# Nanobody mutants against a PaaI family thioesterase

The target is the PaaI family thioesterase from Achromobacter insolitus, and the binder is a nanobody. Both chains are numbered sequentially.

Target sequence: MLRSSEIIDRLIERQRGTLPDTFGVRPLSIAEGRMSMEMTVASWMMAPNGYLHAATQVMLADTCAGYATMAHLPDGAKGFTTLELKSNFLGTAKEGVLTVEAVAEHMGRTTQIWSATVMDANGRKLSLFRCSQIILW

Starting nanobody, the first baseline: QVQLVESGGGLVQAGGSLRLSCAASGSTFRINLMGWYRQAPGKERELVAAILVDSGATYYADSVKGRFTISRDNAKNTVYLQMNSLKPEDTAVYYCAAEYRYESDLYWGQGTQVTVSS

Every structure and every change in binding described here is computed; none has been measured.

## CDR1 and CDR2 over Leu83, Thr110 and Ile134

The first mutant combines Leu33 to Phe in CDR1 with Ser55 to Thr and Tyr59 to Trp in CDR2. Bearing these substitutions, the binder is predicted to bind the target less strongly, so the baseline stays as it was. In the baseline, Leu33 lies against the target's Thr110 and Thr111, Ser55 hydrogen-bonds to its Glu84, and Tyr59 rests on its Thr81, Ile134 and Leu136. The model gives no reliable placement for the replacements. All three are bulkier, so crowding is a possible cause, but the mutations cannot be separated.

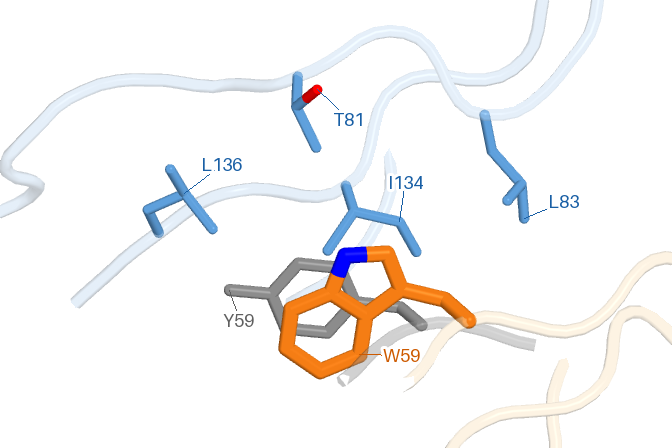
Close-up of Tyr59 to Trp, with the old side chain in gray, the new one in orange, and the target's Thr81, Leu83, Ile134 and Leu136 in blue. Dashes in these pictures mark polar contacts in a single prediction; the text follows the consensus of the predictions, so the two can differ.

## CDR3 at His106 to Thr111

Glu99 to Thr and Tyr100 to Gly, both in CDR3, leave the binder a much weaker binder by prediction, and neither is kept. The baseline's Glu99 side chain hydrogen-bonds to the target's His106 and Thr111 and to the backbone of Arg109, Thr110 and Thr111. Tyr100 only grazes His106. Thr99 is shorter and uncharged, and probably cannot replace that network. The mutant's own contacts are too uncertain to read, and the share owed to Gly100 is unknown.

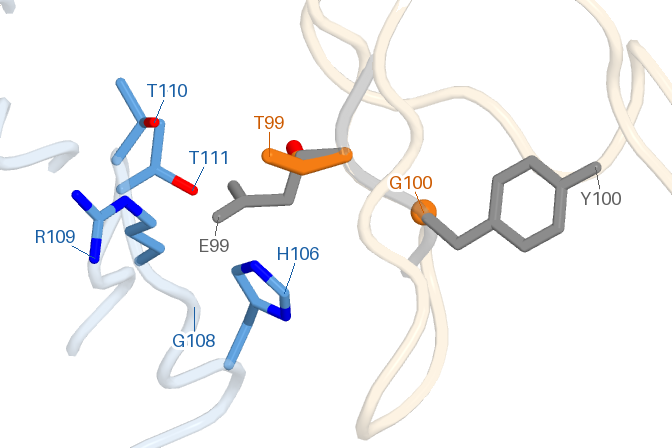
Close-up of Glu99 to Thr and Tyr100 to Gly, laid onto the earlier design's pose, with the target's His106, Gly108, Arg109, Thr110 and Thr111.

## CDR2 along Leu83 and Leu136

One would expect the Thr58 to Asp mutant, compared with the baseline, to bind the target about as tightly; the baseline is retained. This CDR2 residue makes only marginal contact with the target's Leu83, before and after. A side chain so lightly engaged probably has little to lose, even when it gains a charge.

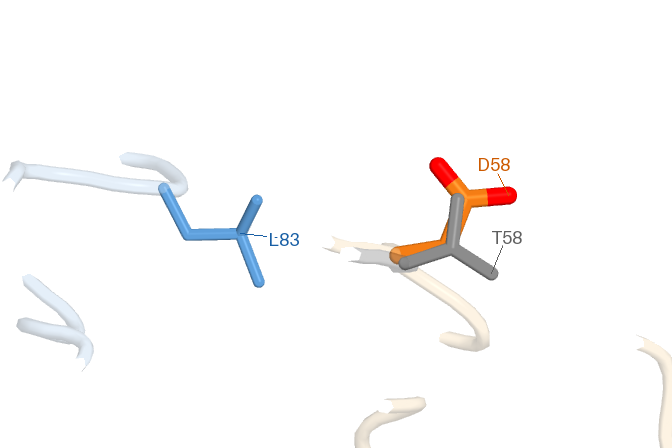
Close-up of Thr58 to Asp, with the target's Leu83.

Carrying Tyr59 to Leu as its only mutation, the binder is predicted to attach to the target far less firmly, and Tyr59 stays. The tyrosine covers the target's Thr81, Ile134 and Leu136, whereas the leucine has no dependable modelled position. Leucine is apolar too, so greasiness alone seems not to be enough here; the likely loss is the broad aromatic ring.

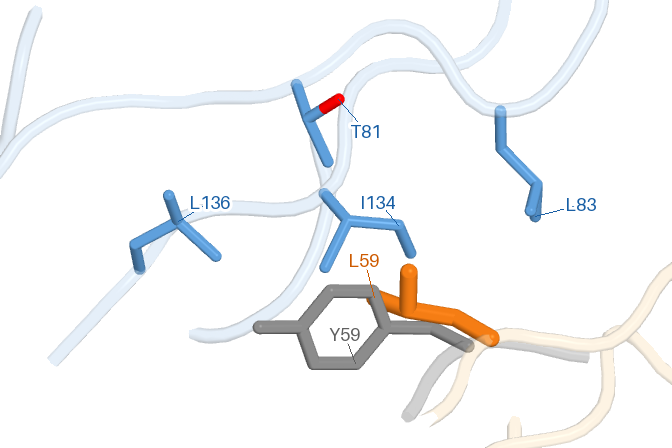
Close-up of Tyr59 to Leu, with the target's Thr81, Leu83, Ile134 and Leu136.

## CDR1 and CDR2 near Thr111 and Glu84

Asn32 to Phe in CDR1, Ser55 to Gly in CDR2 and Glu103 to Gly in CDR3 are together expected to weaken binding severely, and the baseline does not change. Asn32 hydrogen-bonds to the target's Thr111 and Ser55 to its Glu84, while Glu103 brushes His106, Met107 and Gly108. Glycine has no side chain with which to keep the Glu84 bond, which may be part of the cost. The new contacts are unresolved, and so is the effect of Phe32 by itself.

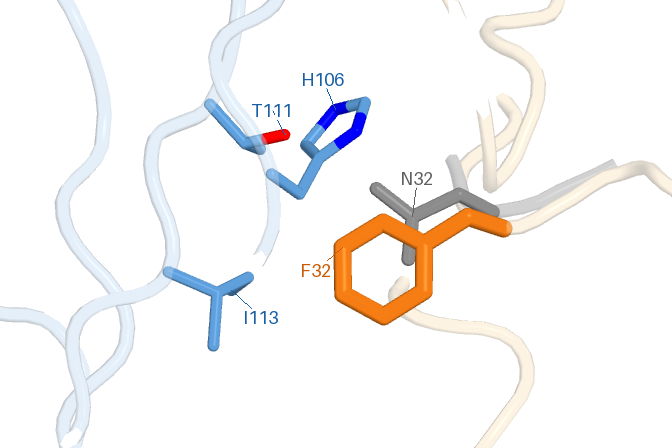
Close-up of Asn32 to Phe, with the target's His106, Thr111 and Ile113.

Bearing the Ser55 to Asp and Tyr59 to Arg substitutions, both in CDR2, the binder is predicted to bind the target much less strongly, and the baseline stands. Ser55 had its hydrogen bond to the target's Glu84, and Tyr59 its contacts with Thr81, Ile134 and Leu136. Asp55 would probably set one negative charge against another at Glu84, and Arg59 would bring a charge to a largely apolar patch. The mutant's pose is not dependable enough to divide the blame.

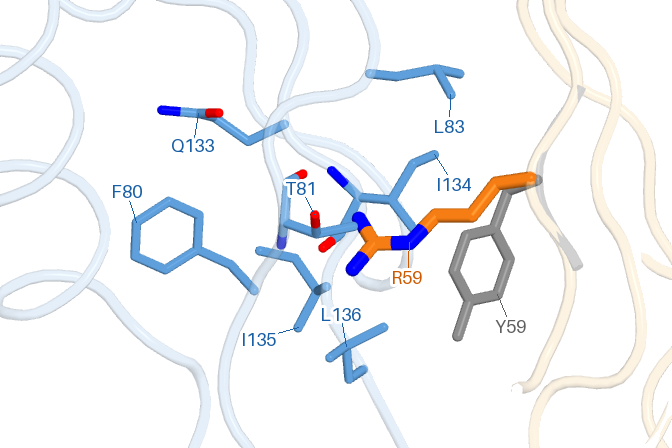
Close-up of Tyr59 to Arg, laid onto the earlier design's pose, with the target's Phe80, Thr81, Leu83, Gln133, Ile134, Ile135 and Leu136.

Asn32 to Ile, alone in CDR1, leaves the binder a far stronger binder by prediction, and Ile32 enters the baseline. The hydrogen bond from Asn32 to the target's Thr111 disappears, and Ile32 rests against His106 instead. Elsewhere, Tyr37 loses its contact with the target's Trp137 and Glu99 its bond to the Thr111 side chain. The gain therefore comes despite fewer polar contacts; an apolar side chain of moderate size may simply be cheaper to bury here than an amide.

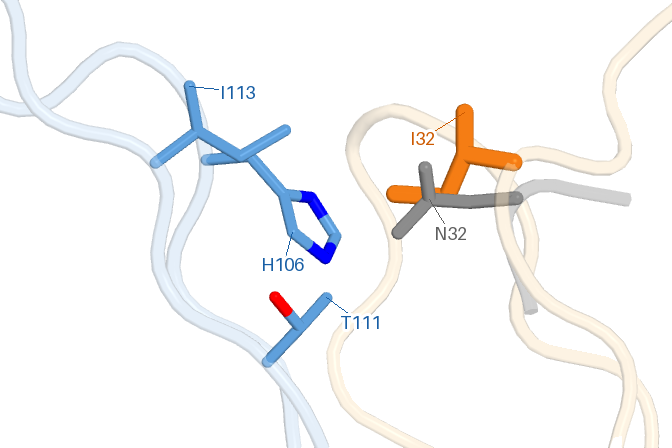
Close-up of Asn32 to Ile, with the target's His106, Thr111 and Ile113.

## Glu99 in CDR3

One would expect the Glu99 to Asp mutant, compared with the new baseline, to bind the target far more weakly, so Glu99 remains. Asp99 still hydrogen-bonds to the target's His106, and also to Thr111, but it no longer reaches the backbone of Arg109 and Thr110 or lies against His106, Gly108 and Thr110. Tyr102 also loses its backbone hydrogen bond to His106. The charge is unchanged, so the shorter side chain is the probable problem.

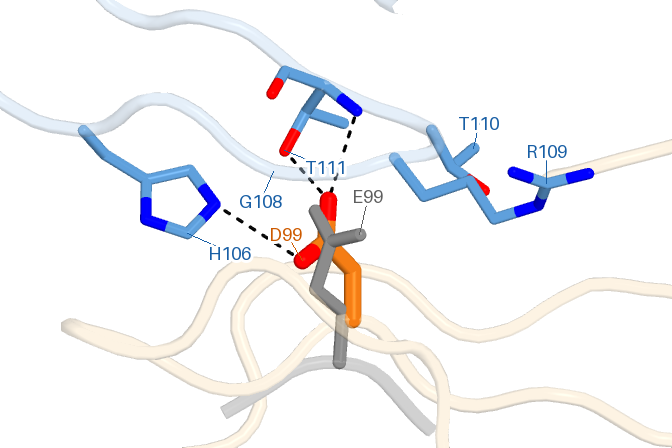
Close-up of Glu99 to Asp, with the target's His106, Gly108, Arg109, Thr110 and Thr111.

## CDR2 and the far end of CDR3

Carrying Leu52 to Phe and Ser55 to Lys in CDR2 and Ser104 to Asn in CDR3, the binder is predicted to attach to the target less firmly, and the baseline is unchanged. Phe52 keeps Leu83 and spreads to the target's Thr111, Ile113, Ser132 and Ile134, but gives up Glu84. Lys55 has no lasting contact where Ser55 had bonded to Glu84. Asn104 keeps the backbone pairing with Arg109. Ala57 leaves Leu83, while Glu99 gains a bond to Thr110. Losing both contacts with Glu84 may outweigh the wider apolar reach of Phe52.

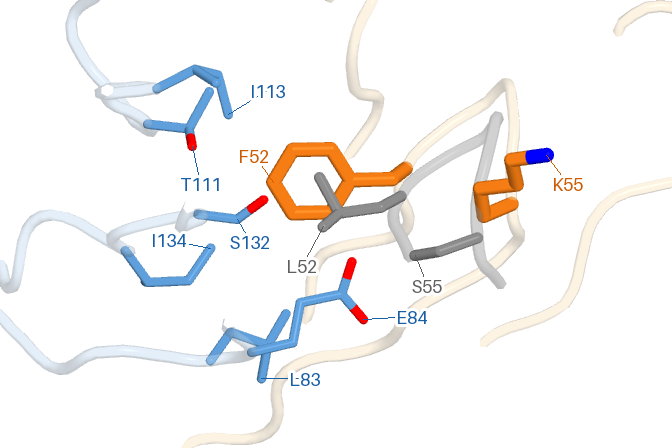
Close-up of Leu52 to Phe and Ser55 to Lys, with the target's Leu83, Glu84, Thr111, Ile113, Ser132 and Ile134.

Asp54 to Ser in CDR2 and Leu106 to Pro in CDR3 are together expected to improve binding, and both join the baseline. Residue 54 has no lasting contact with the target in either form. Pro106 lies against the target's Arg109 as Leu106 did, and the framework residue Trp108 now joins it there. That extra contact may help, but the pair was not split.

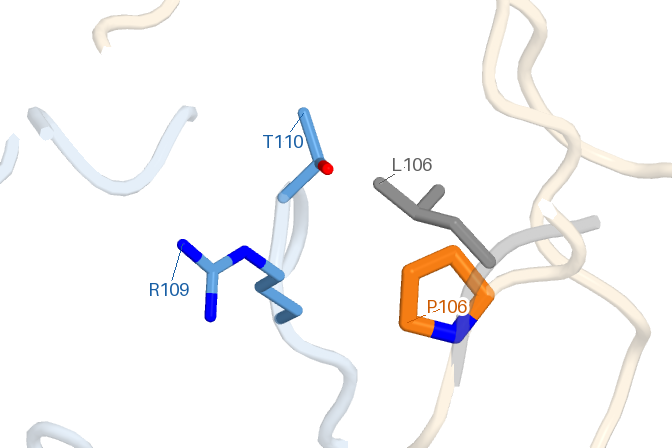
Close-up of Leu106 to Pro, with the target's Arg109 and Thr110.

Bearing the Tyr59 to Leu and Ser104 to Thr substitutions, the binder is predicted to bind the target much less strongly, and the baseline holds. Tyr59 was covering Thr81, Ile134 and Leu136, and Ser104 was paired with Arg109 backbone to backbone. Neither replacement has a trustworthy placement. Leu59 also did badly alone in the starting design, so the missing aromatic ring is the likelier cause.

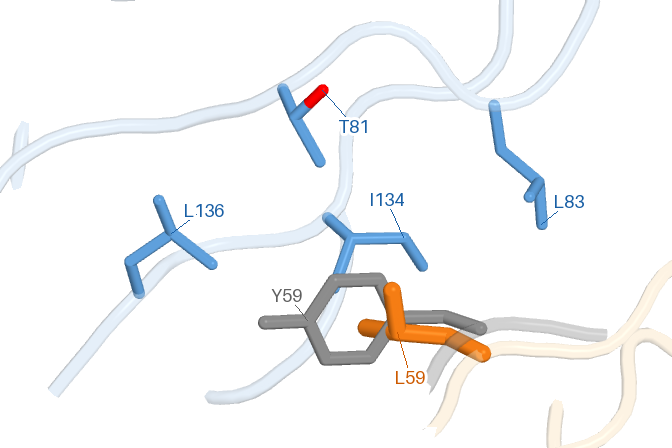
Close-up of Tyr59 to Leu, with the target's Thr81, Leu83, Ile134 and Leu136.

## The CDR1 edge, Arg101 and Ser104

Ile31 to Pro and Met34 to Gly in CDR1, with Arg101 to Glu in CDR3, leave the binder a stronger binder by prediction, and all three are carried forward. Residues 31 and 34 have no lasting contact with the target before or after, and Arg101 had merely skimmed His106. The mutant even loses the bond from Glu99 to the Thr111 backbone and the backbone pairing of Ser104 with Arg109. The contacts do not explain this gain.

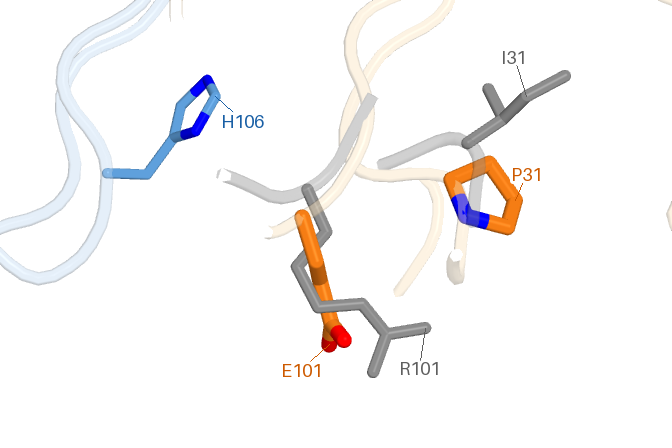
Close-up of Arg101 to Glu and Ile31 to Pro, with the target's His106.

One would expect the Ser104 to Gln mutant, compared with the updated baseline, to bind the target about as tightly, and Ser104 is kept. Either residue lightly meets the target's Met107, Gly108 and Arg109. The longer polar side chain finds nothing new, which fits the flat outcome.

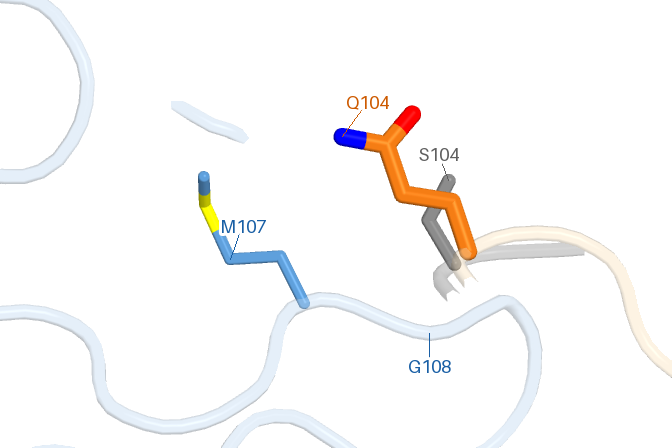
Close-up of Ser104 to Gln, with the target's Met107 and Gly108.

Carrying Ser104 to Thr, the binder is predicted to attach to the target with nearly equal firmness, and again the baseline stays. The same three target residues are lightly touched. The extra methyl group appears to be neither a burden nor a benefit.

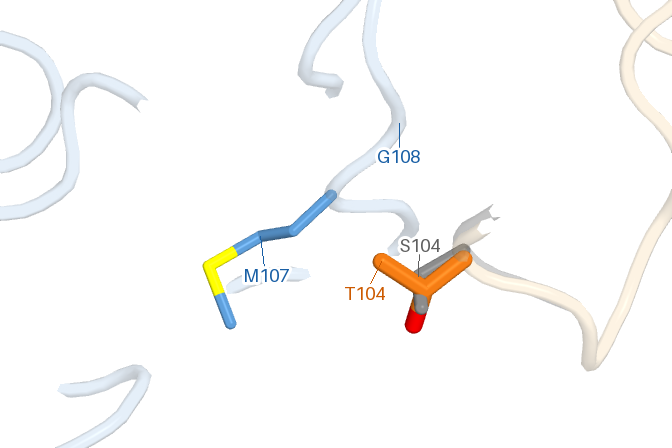
Close-up of Ser104 to Thr, with the target's Met107 and Gly108.

## CDR2 and CDR3 in combination

Thr58 to Ser and Tyr59 to Arg in CDR2, with Glu103 to Asp in CDR3, are expected to weaken binding, and none is adopted. Arg59 keeps Thr81 and Ile134 but loses Leu136. Ser58 and Asp103 retain the slight contacts of their predecessors with Leu83 and His106. Ile32 gains Thr111 and Ile113, and Ala57 gains Glu84, yet Tyr37 lets go of Thr110 and Trp137, and Leu47 of Thr110. A charged side chain is probably a poor substitute for the tyrosine ring on this patch.

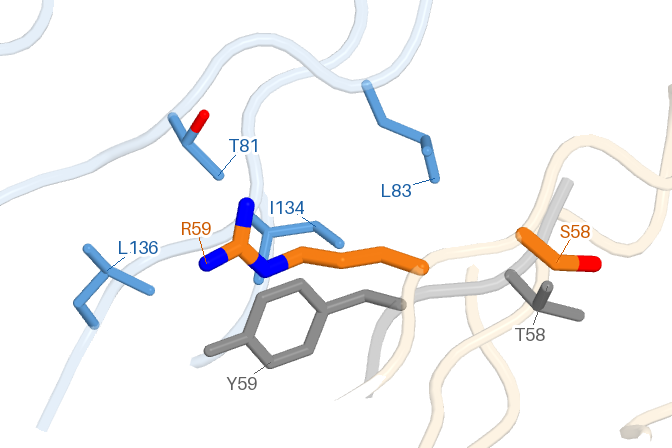
Close-up of Tyr59 to Arg and Thr58 to Ser, with the target's Thr81, Leu83, Ile134 and Leu136.

Bearing the Ala57 to Pro, Tyr100 to Thr and Pro106 to Ile substitutions, the binder is predicted to bind the target much less strongly, and the baseline is untouched. Yet Pro57 keeps Leu83 and adds Glu84, Thr100 still grazes His106, and Ile106 still lies against Arg109. These contacts give no reason for so large a loss.

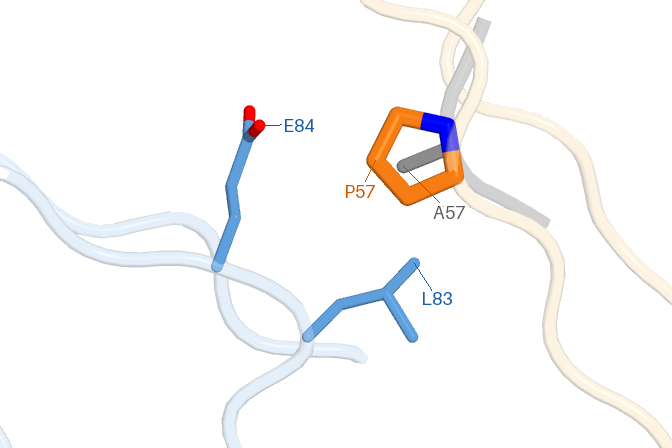
Close-up of Ala57 to Pro, with the target's Leu83 and Glu84.

Ser55 to Gly, Ala57 to Glu and Glu99 to Asp leave the binder a far weaker binder by prediction, and the baseline keeps all three original residues. Ser55 was bonded to Glu84, Ala57 sat on Leu83, and Glu99 bonded to His106, Thr110 and the backbone of Arg109 and Thr110. The new side chains are not placed with confidence. Asp99 was also costly alone in an earlier baseline, so its shorter reach probably contributes; the other two remain untested singly.

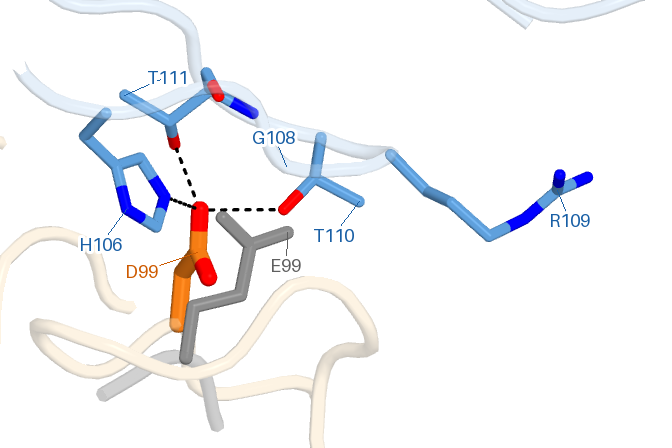
Close-up of Glu99 to Asp, with the target's His106, Gly108, Arg109, Thr110 and Thr111.

## The assembled interface

The best design overall is the last baseline, carrying Ile31 to Pro, Asn32 to Ile, Met34 to Gly, Asp54 to Ser, Arg101 to Glu and Leu106 to Pro. It is predicted to bind far more strongly than the starting nanobody.

Final sequence: QVQLVESGGGLVQAGGSLRLSCAASGSTFRPILGGWYRQAPGKERELVAAILVSSGATYYADSVKGRFTISRDNAKNTVYLQMNSLKPEDTAVYYCAAEYEYESDPYWGQGTQVTVSS

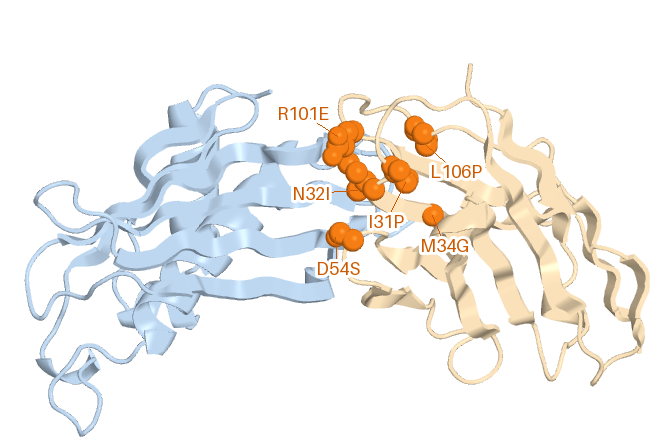
The whole final complex, with the target in pale blue, the binder in pale orange, and side chains that differ from the start as orange spheres.

## What this target wants from a binder

The predictions favor a long acidic side chain at position 99, facing the target's His106 to Thr111 stretch. Asp, tried alone, is too costly despite its matching charge, and Thr fails in company. Position 59 favors Tyr over Thr81, Ile134 and Leu136: Leu fails alone, while Trp and Arg appear only in losing combinations.

Position 32 favors Ile beside His106, the clearest single gain; Phe lost there, but alongside other mutations. At position 55, Ser suits Glu84, and sets containing Thr, Gly, Asp or Lys all lose, though none isolates the residue. Leu52 and Ala57 serve the apolar surface at Leu83, with the same doubt about their replacements. Pro106 against Arg109 belongs to a winning pair, so its own share is unknown.

Positions 58 and 104 tolerate the single changes tried and offer little leverage. What to avoid, on these predictions, is shortening Glu99 or giving up the ring of Tyr59; adding negative charge near Glu84 is also suspect, though less firmly established. Counting contacts is not a sufficient guide, since some gains come with contacts lost and one large loss comes with nearly all of the mutated positions' contacts kept.